# Mutating a minibinder against a bacterial DUF559 domain-containing protein

The starting design is an 80-residue, three-helix minibinder that lays its second helix across a bacterial DUF559 domain-containing protein.

Target: MSKDIERLRGFARDMRRAPTEAEQRLWGVLRNRRLDKLKFRRQVPIGGFIADFVCMEAKLIVELDGSQHVDSPRDKARDSNLEERGFRVLRLWNDDVISDLESACATILAFARDPSLKQDWR

Starting binder: MEKELRKIVKKFTRRAKKKFLEIIIRGKEGSYRAVLNIFAYNMRKEAQKKKIPLTRREAKKYIKKALKEAKKIAKKIKKQ

Here is the predicted structure of the unmutated complex.
Amino acid sequence: MSKDIERLRGFARDMRRAPTEAEQRLWGVLRNRRLDKLKFRRQVPIGGFIADFVCMEAKLIVELDGSQHVDSPRDKARDSNLEERGFRVLRLWNDDVISDLESACATILAFARDPSLKQDWR
Amino acid sequence: MEKELRKIVKKFTRRAKKKFLEIIIRGKEGSYRAVLNIFAYNMRKEAQKKKIPLTRREAKKYIKKALKEAKKIAKKIKKQ
Repeated sequence: MSKDIERLRGFARDMRRAPTEAEQRLWGVLRNRRLDKLKFRRQVPIGGFIADFVCMEAKLIVELDGSQHVDSPRDKARDSNLEERGFRVLRLWNDDVISDLESACATILAFARDPSLKQDWR
Repeated sequence: MEKELRKIVKKFTRRAKKKFLEIIIRGKEGSYRAVLNIFAYNMRKEAQKKKIPLTRREAKKYIKKALKEAKKIAKKIKKQ
């Protein structure tokens, strides 16, 4: 087996092709309080930014991340602003949502139920 | 190149093991999957920054090993 484009697809290619697909699949299981009766909203303006998914009850923002590998100052400023407003930001890979929706939902639910969970561990 | 991946894997599996042990001790075993996914995400992000290929499945496999090790440690603590 070779280490060709096929092995790298999850990082670059699938992420670029699937942002709206991943959003649609995740919304299908978040809408109408389907995940543990939690109320999620999508495309929510908060502090001058638009969040992919927000659960106000848990102060949890869920962002879908493409395969672009940039810790841009703009992303860091956005996350800092949202955290100053009391939100935790959970980032999930698009390909994880597409490939294993149940696991993505389990992660979201754990974050909603346990405020001590943080994505940037020391 | 493989040495850089080993460093990344070692870094994140050590951190994951500590967190798994913490949640086992606190009785929050329902959080295993979330912690696994978080550390697998972080490991992939670090590999991506260094332009090292690492799939979702590979990253999860490494983090699952840390969970197994944390469970063994937790059993030893409970054996008094």

Along that helix, binder Ala34 and Asn37 meet a target helix around Thr107, Ile38 rests against target Phe111, and Tyr41 reaches strand residues Asp65, Arg91 and Trp93. Binder helix 1 touches a loop at target Trp121, and helix 3 reaches target Asp96.

All structures and binding effects here are computed estimates that experiments would have to confirm. Each variant is compared with the template, the best design so far, and all mutations are in the binder.

## Phe39→Tyr, Arg44→His and Arg56→Lys

Phe39 lies against target Trp121. Arg44 and Arg56 form salt bridges with target Asp95 and Asp96, respectively, and Arg44 also contacts Trp93. Per the model, these mutations probably leave affinity unchanged, so the template stays. His44 keeps Trp93 and Lys56 takes over Asp95, while Tyr39 loses Trp121. Gains and losses may cancel.

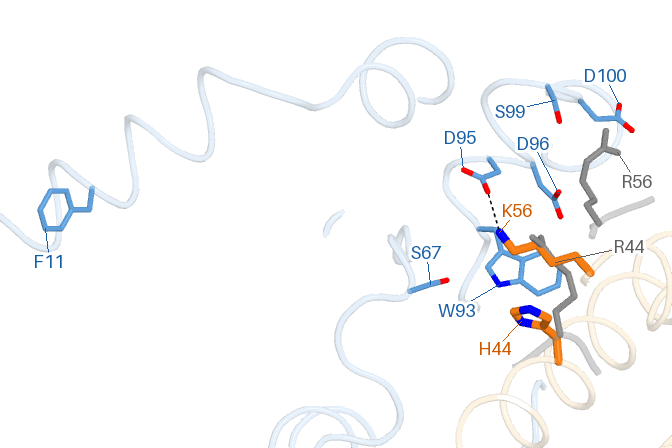
Arg44→His and Arg56→Lys near target Trp93, Asp95 and Asp96, with old side chains gray, new ones orange and target residues blue. Dashes in these pictures mark polar contacts in a single prediction; the discussion ignores those that don't recur across predictions.

## Arg44→His, Arg56→Lys and Ala70→Gly

The same arginines change, now alongside Ala70, which has no steady target contact in helix 3. This combination is predicted to be favorable for binding and becomes the template. His44 and Lys56 again meet target Trp93, with Lys56 bridging to Asp95, and Gly70 stays off the interface. Keeping Phe39 could matter, but its effect cannot be separated from that of Gly70.

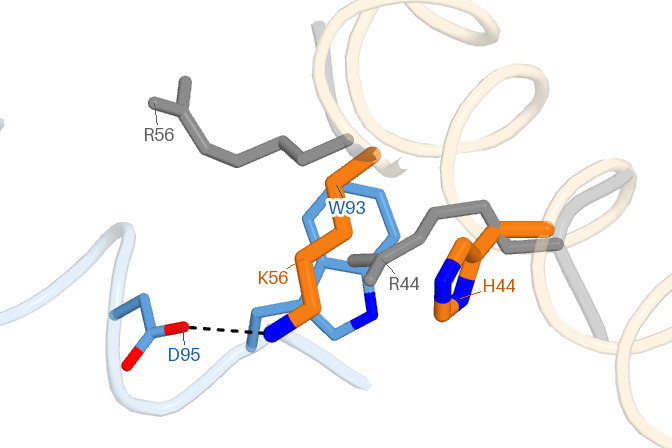
Arg44→His and Arg56→Lys beside target Trp93 and Asp95, with the old binder laid onto the new pose.

## Lys19→Gln

Lys19, in helix 1, only grazes target Ser116 and Leu117. The prediction for glutamine is flat binding, and the template stands. Gln19 settles against target Trp121, as does binder Ile38, apparently to little benefit.

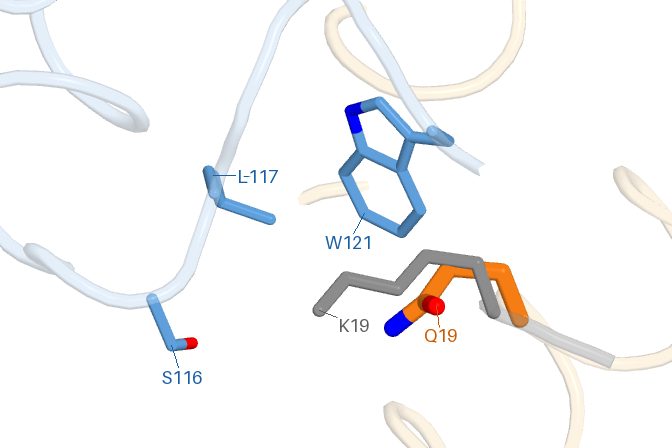
Lys19→Gln near target Ser116, Leu117 and Trp121.

## Lys49→His

Lys49, in helix 2, sits near the like charge of target Lys76. The model suggests that histidine does not alter affinity, and it is not kept. His49 merely brushes target Val70 and Asp71, so any repulsion it relieves is probably minor.

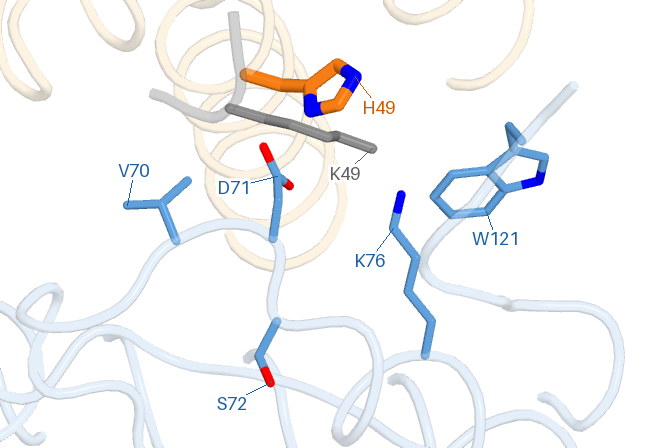
Lys49→His near target Val70, Asp71 and Lys76.

## Arg26→Lys and His44→Met

Arg26, in helix 1, forms a salt bridge with target Asp114 and a hydrogen bond with Ser116, while His44 rests on Trp93. The pair is predicted to be unfavorable for binding and is dropped. No reliable pose emerges. Lysine may not reproduce arginine's hydrogen bonding, or methionine may suit Trp93 less than a ring does.

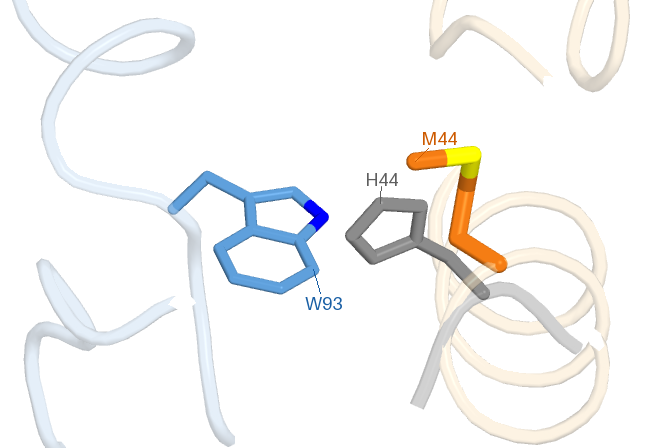
His44→Met beside target Trp93.

## Ser31→Tyr

Ser31, in the loop before helix 2, hardly reaches target Ala110 and Leu117. With tyrosine, predicted binding goes up, and Tyr31 joins the template. It packs against target Ala110, Asp114 and Leu117 and hydrogen-bonds to Asp114. The ring likely covers a partly nonpolar patch that serine is too short to fill.

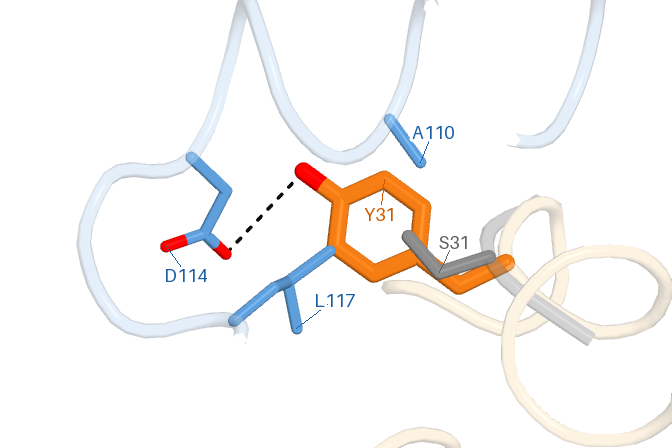
Ser31→Tyr against target Ala110, Asp114 and Leu117.

## Asn42→Met

Asn42, midway along helix 2, hydrogen-bonds to the backbone of target Gln119. According to the model, methionine probably boosts affinity, and it is carried forward. Met42 lies along target Gln119, Asp120 and Trp121, while binder Ile38 gains contact with Leu117. Flexible, nonpolar packing against this loop seems worth more than the lost hydrogen bond.

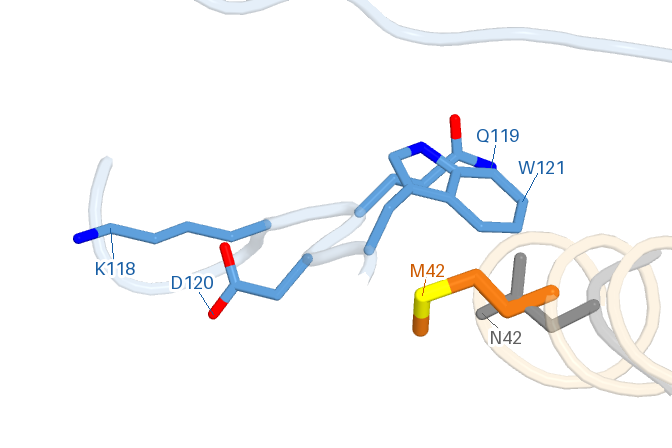
Asn42→Met beside target Gln119, Asp120 and Trp121.

## Arg33→His

Arg33, early in helix 2, pairs with target Glu102 and leans on Ser103. Histidine is predicted to be neutral for binding, so arginine stays. His33 hydrogen-bonds to target Ser103 and touches Ala106, and its backbone bonds to Thr107. Either these contacts compensate or the salt bridge contributes little.

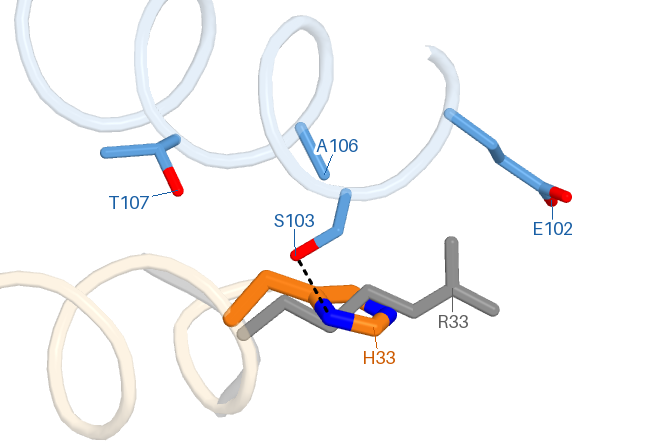
Arg33→His near target Glu102, Ser103, Ala106 and Thr107.

## Arg15→Lys, Tyr31→Glu and Tyr41→Thr

Arg15 skims target Asp120, and Tyr31 covers Ala110 and Asp114. Tyr41 hydrogen-bonds to target Asp65 amid Arg91, Trp93, Gln119 and Trp121. Predicted binding falls sharply, and the variant is discarded. It has no dependable pose. Threonine probably cannot fill the space around position 41, and Glu31 would bring like charge toward Asp114, but the blame cannot be apportioned.

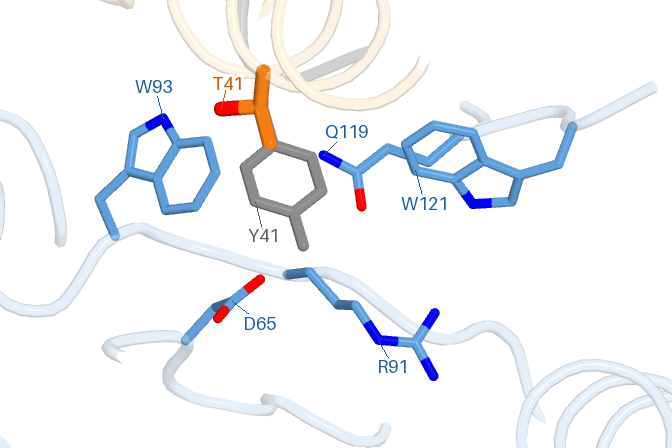
Tyr41→Thr among target Asp65, Arg91, Trp93, Gln119 and Trp121, with the variant laid onto the earlier pose.

## Arg33→Lys, Ile38→Thr and Tyr41→His

Arg33 pairs with target Glu102, Ile38 nestles against Phe111, Leu117 and Gln119, and Tyr41 spans from Asp65 to Trp121. In the model, these mutations probably lower affinity, and none is kept. Lys33 loses Glu102, and Thr38 loses Leu117 while hydrogen-bonding to Trp121. His41 retains the Asp65 bond but misses Gln119 and Trp121. Thinner packing at the center is a plausible cause.

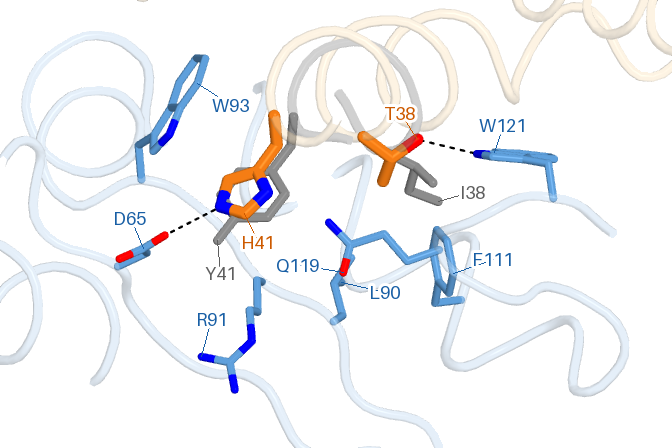
Ile38→Thr and Tyr41→His among target Asp65, Arg91, Trp93, Phe111, Gln119 and Trp121.

## Lys19→Gln and Glu46→Ala

Lys19 now hydrogen-bonds to the backbone of target Ser116 and contacts Leu117, while Glu46, in helix 2, has no steady target partner. The pair is computed to favor binding and enters the template. Gln19 also engages Ser116 and Leu117, Ala46 grazes Trp121, and binder Phe12 comes to rest on that tryptophan. Since Gln19 alone was neutral earlier, the gain may reflect removing the charge near Trp121, or the changed template.

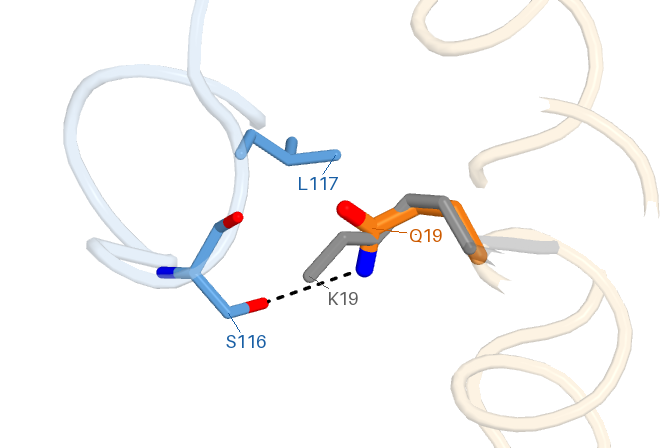
Lys19→Gln beside target Ser116 and Leu117.

## Thr13→Ala, Arg33→Leu and Thr55→Ser

Thr13 in helix 1 and Thr55 in a loop make no lasting target contact, whereas Arg33 engages target Glu102 and Ser103. The call here is for flat predicted binding, leaving the template as it is. Ala13 and Ser55 stay off the target, and Leu33 keeps only Ser103, again suggesting a dispensable salt bridge.

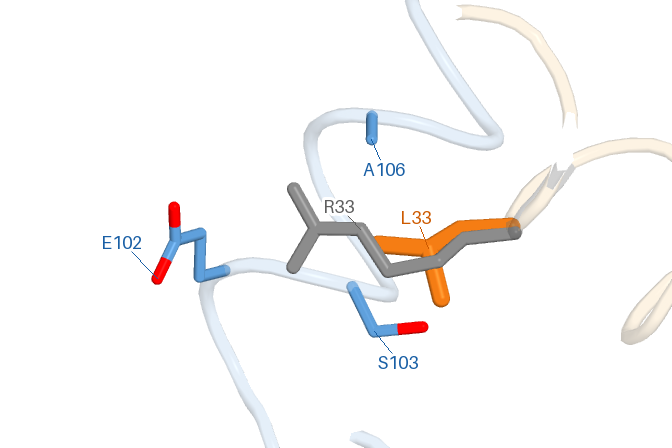
Arg33→Leu near target Glu102, Ser103 and Ala106.

## Arg33→Leu and Ala74→Gly

Arg33 again gives up its pairing with target Glu102, this time alongside Ala74, a helix 3 residue off the interface. Modelled affinity is about the same, and neither mutation is kept. Leu33 rests on target Ser103 and Gly74 finds no partner. Position 33 appears tolerant.

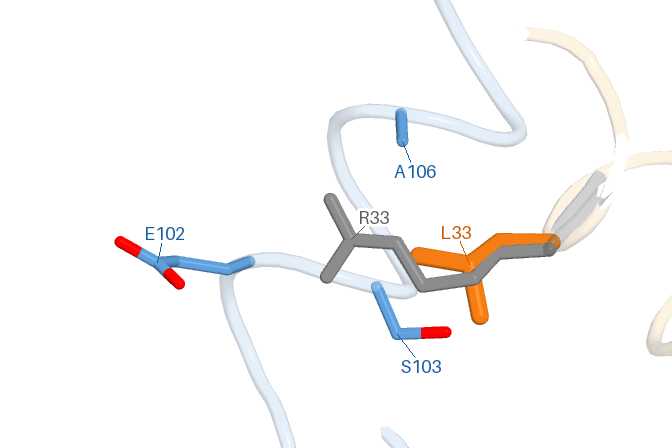
Arg33→Leu beside target Glu102, Ser103 and Ala106.

## Ile23→Leu, Glu29→Ala and Lys49→Ser

Ile23, in helix 1, brushes target Asp114 and Leu117. Glu29, in the following loop, has no steady contact, and Lys49 just reaches target Arg122. The set is predicted to be favorable for binding and becomes the template. Leu23 remains marginal, and neither Ala29 nor Ser49 holds the target. Binder Tyr31 regains Leu117, but the contacts do not clearly explain the gain.

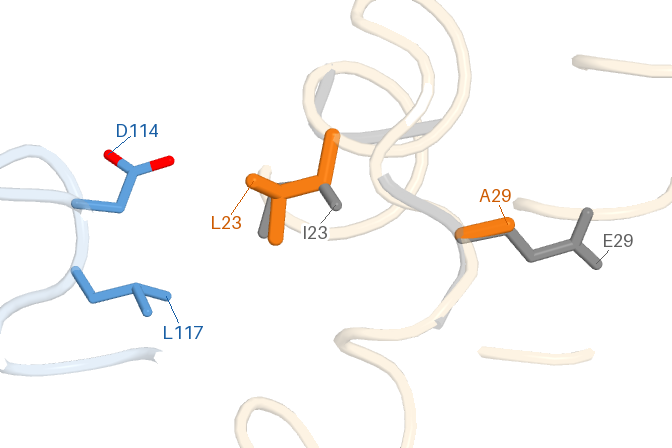
Ile23→Leu and Glu29→Ala near target Asp114 and Leu117.

## Ile38→Thr

Ile38 sits against target Thr107, Phe111, Leu117 and Gln119. With threonine as the only change, predicted binding goes down, so isoleucine stays. Thr38 loses Thr107 and Leu117, and binder Gln19 and Arg26 lose their bonds to target Ser116. A smaller, polar side chain probably underfills this hydrophobic site and loosens the neighboring loop contacts.

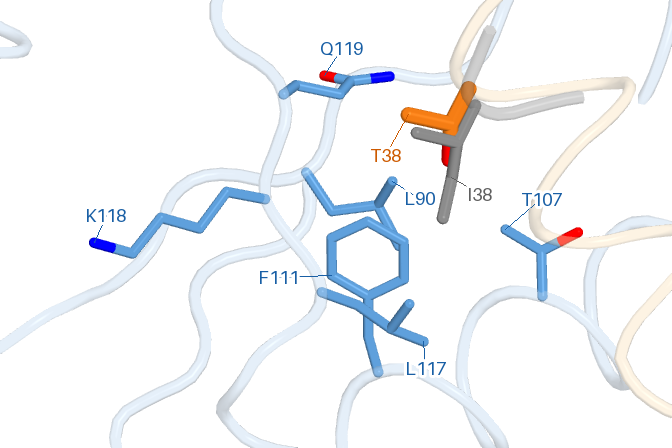
Ile38→Thr among target Thr107, Phe111, Leu117 and Gln119.

## Phe12→Glu, Gln19→Leu and Ala34→Asn

Phe12 lies on target Trp121, Gln19 engages Ser116 and Leu117, and Ala34 sits against Thr107. Per the model, the combination probably lowers affinity greatly, and it is rejected. No trustworthy pose results. Asparagine may crowd the target helix, glutamate replaces aromatic packing with a charge, and leucine's side chain cannot hydrogen-bond. Any of these could contribute.

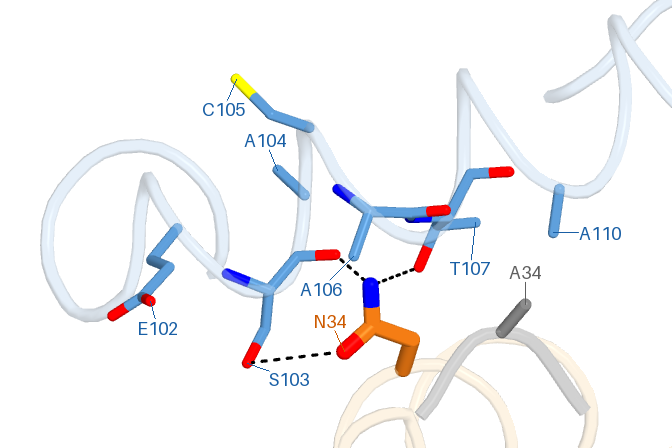
Ala34→Asn facing target Ser103, Ala106, Thr107 and Ala110.

## Arg26→Phe, Met42→Glu and Lys45→His

Arg26 holds target Asp114 and Ser116, and Met42 lines Gln119 through Trp121. Lys45, in helix 2, pairs with target Asp65 and touches His69 and Trp121. These mutations are predicted to be strongly unfavorable for binding and are not kept. Phe26 loses its partners, His45 trades Asp65 for Asp71, and Glu42 leaves Trp121, though it bonds to the Asp120 backbone. Lost salt bridges and an acid beside Asp120 are likely culprits.

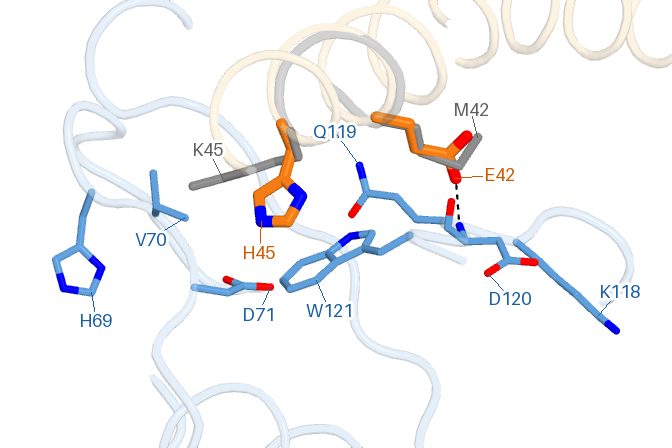
Met42→Glu and Lys45→His near target His69, Asp71, Gln119, Asp120 and Trp121.

## What this target wants from a binder

The best design is the template completed by Ile23→Leu, Glu29→Ala and Lys49→Ser. It also carries Lys19→Gln, Ser31→Tyr, Asn42→Met, Arg44→His, Glu46→Ala, Arg56→Lys and Ala70→Gly. It is predicted to bind far better than the start, through a confidently modelled interface.

Final binder: MEKELRKIVKKFTRRAKKQFLELIIRGKAGYYRAVLNIFAYMMHKAAQSKKIPLTKREAKKYIKKALKEGKKIAKKIKKQ

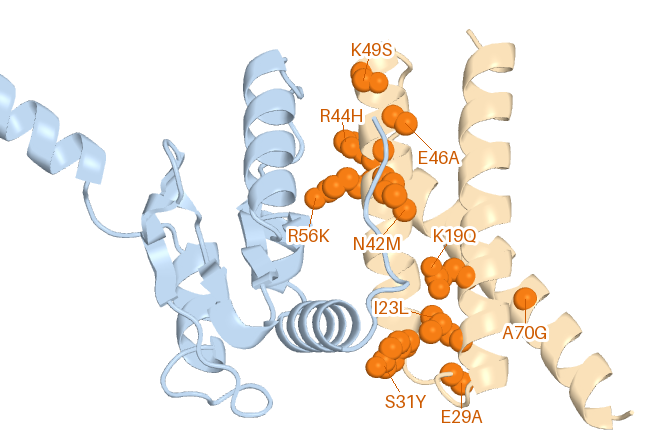
The final complex, with the target pale blue, the binder pale orange and side chains that differ from the start as orange spheres.

The predictions favor substantial, mostly nonpolar side chains against the target surface from Thr107 to Trp121. Single mutations support binder Tyr31 over Ala110 and Leu117, Ile38 against Phe111, and Met42 along Gln119 to Trp121. Evidence from combined mutations also favors a large aromatic at binder position 41, with tyrosine reaching both Asp65 and Trp121, as well as Phe12 on that tryptophan and a small Ala34 facing Thr107.

Around this center, the models pair the binder's basic residues with target acids: Arg26 with Asp114, Lys45 with Asp65, and Lys56 with Asp95, beside His44 on Trp93. Binder Gln19 and Asn37 supply hydrogen bonds, while positions 33 and 49 appear forgiving.

The predictions argue most directly against threonine at binder position 38. With less certainty, they discourage shrinking Tyr41, enlarging Ala34, replacing Arg26 or Lys45, and putting acids at positions 12, 31 or 42.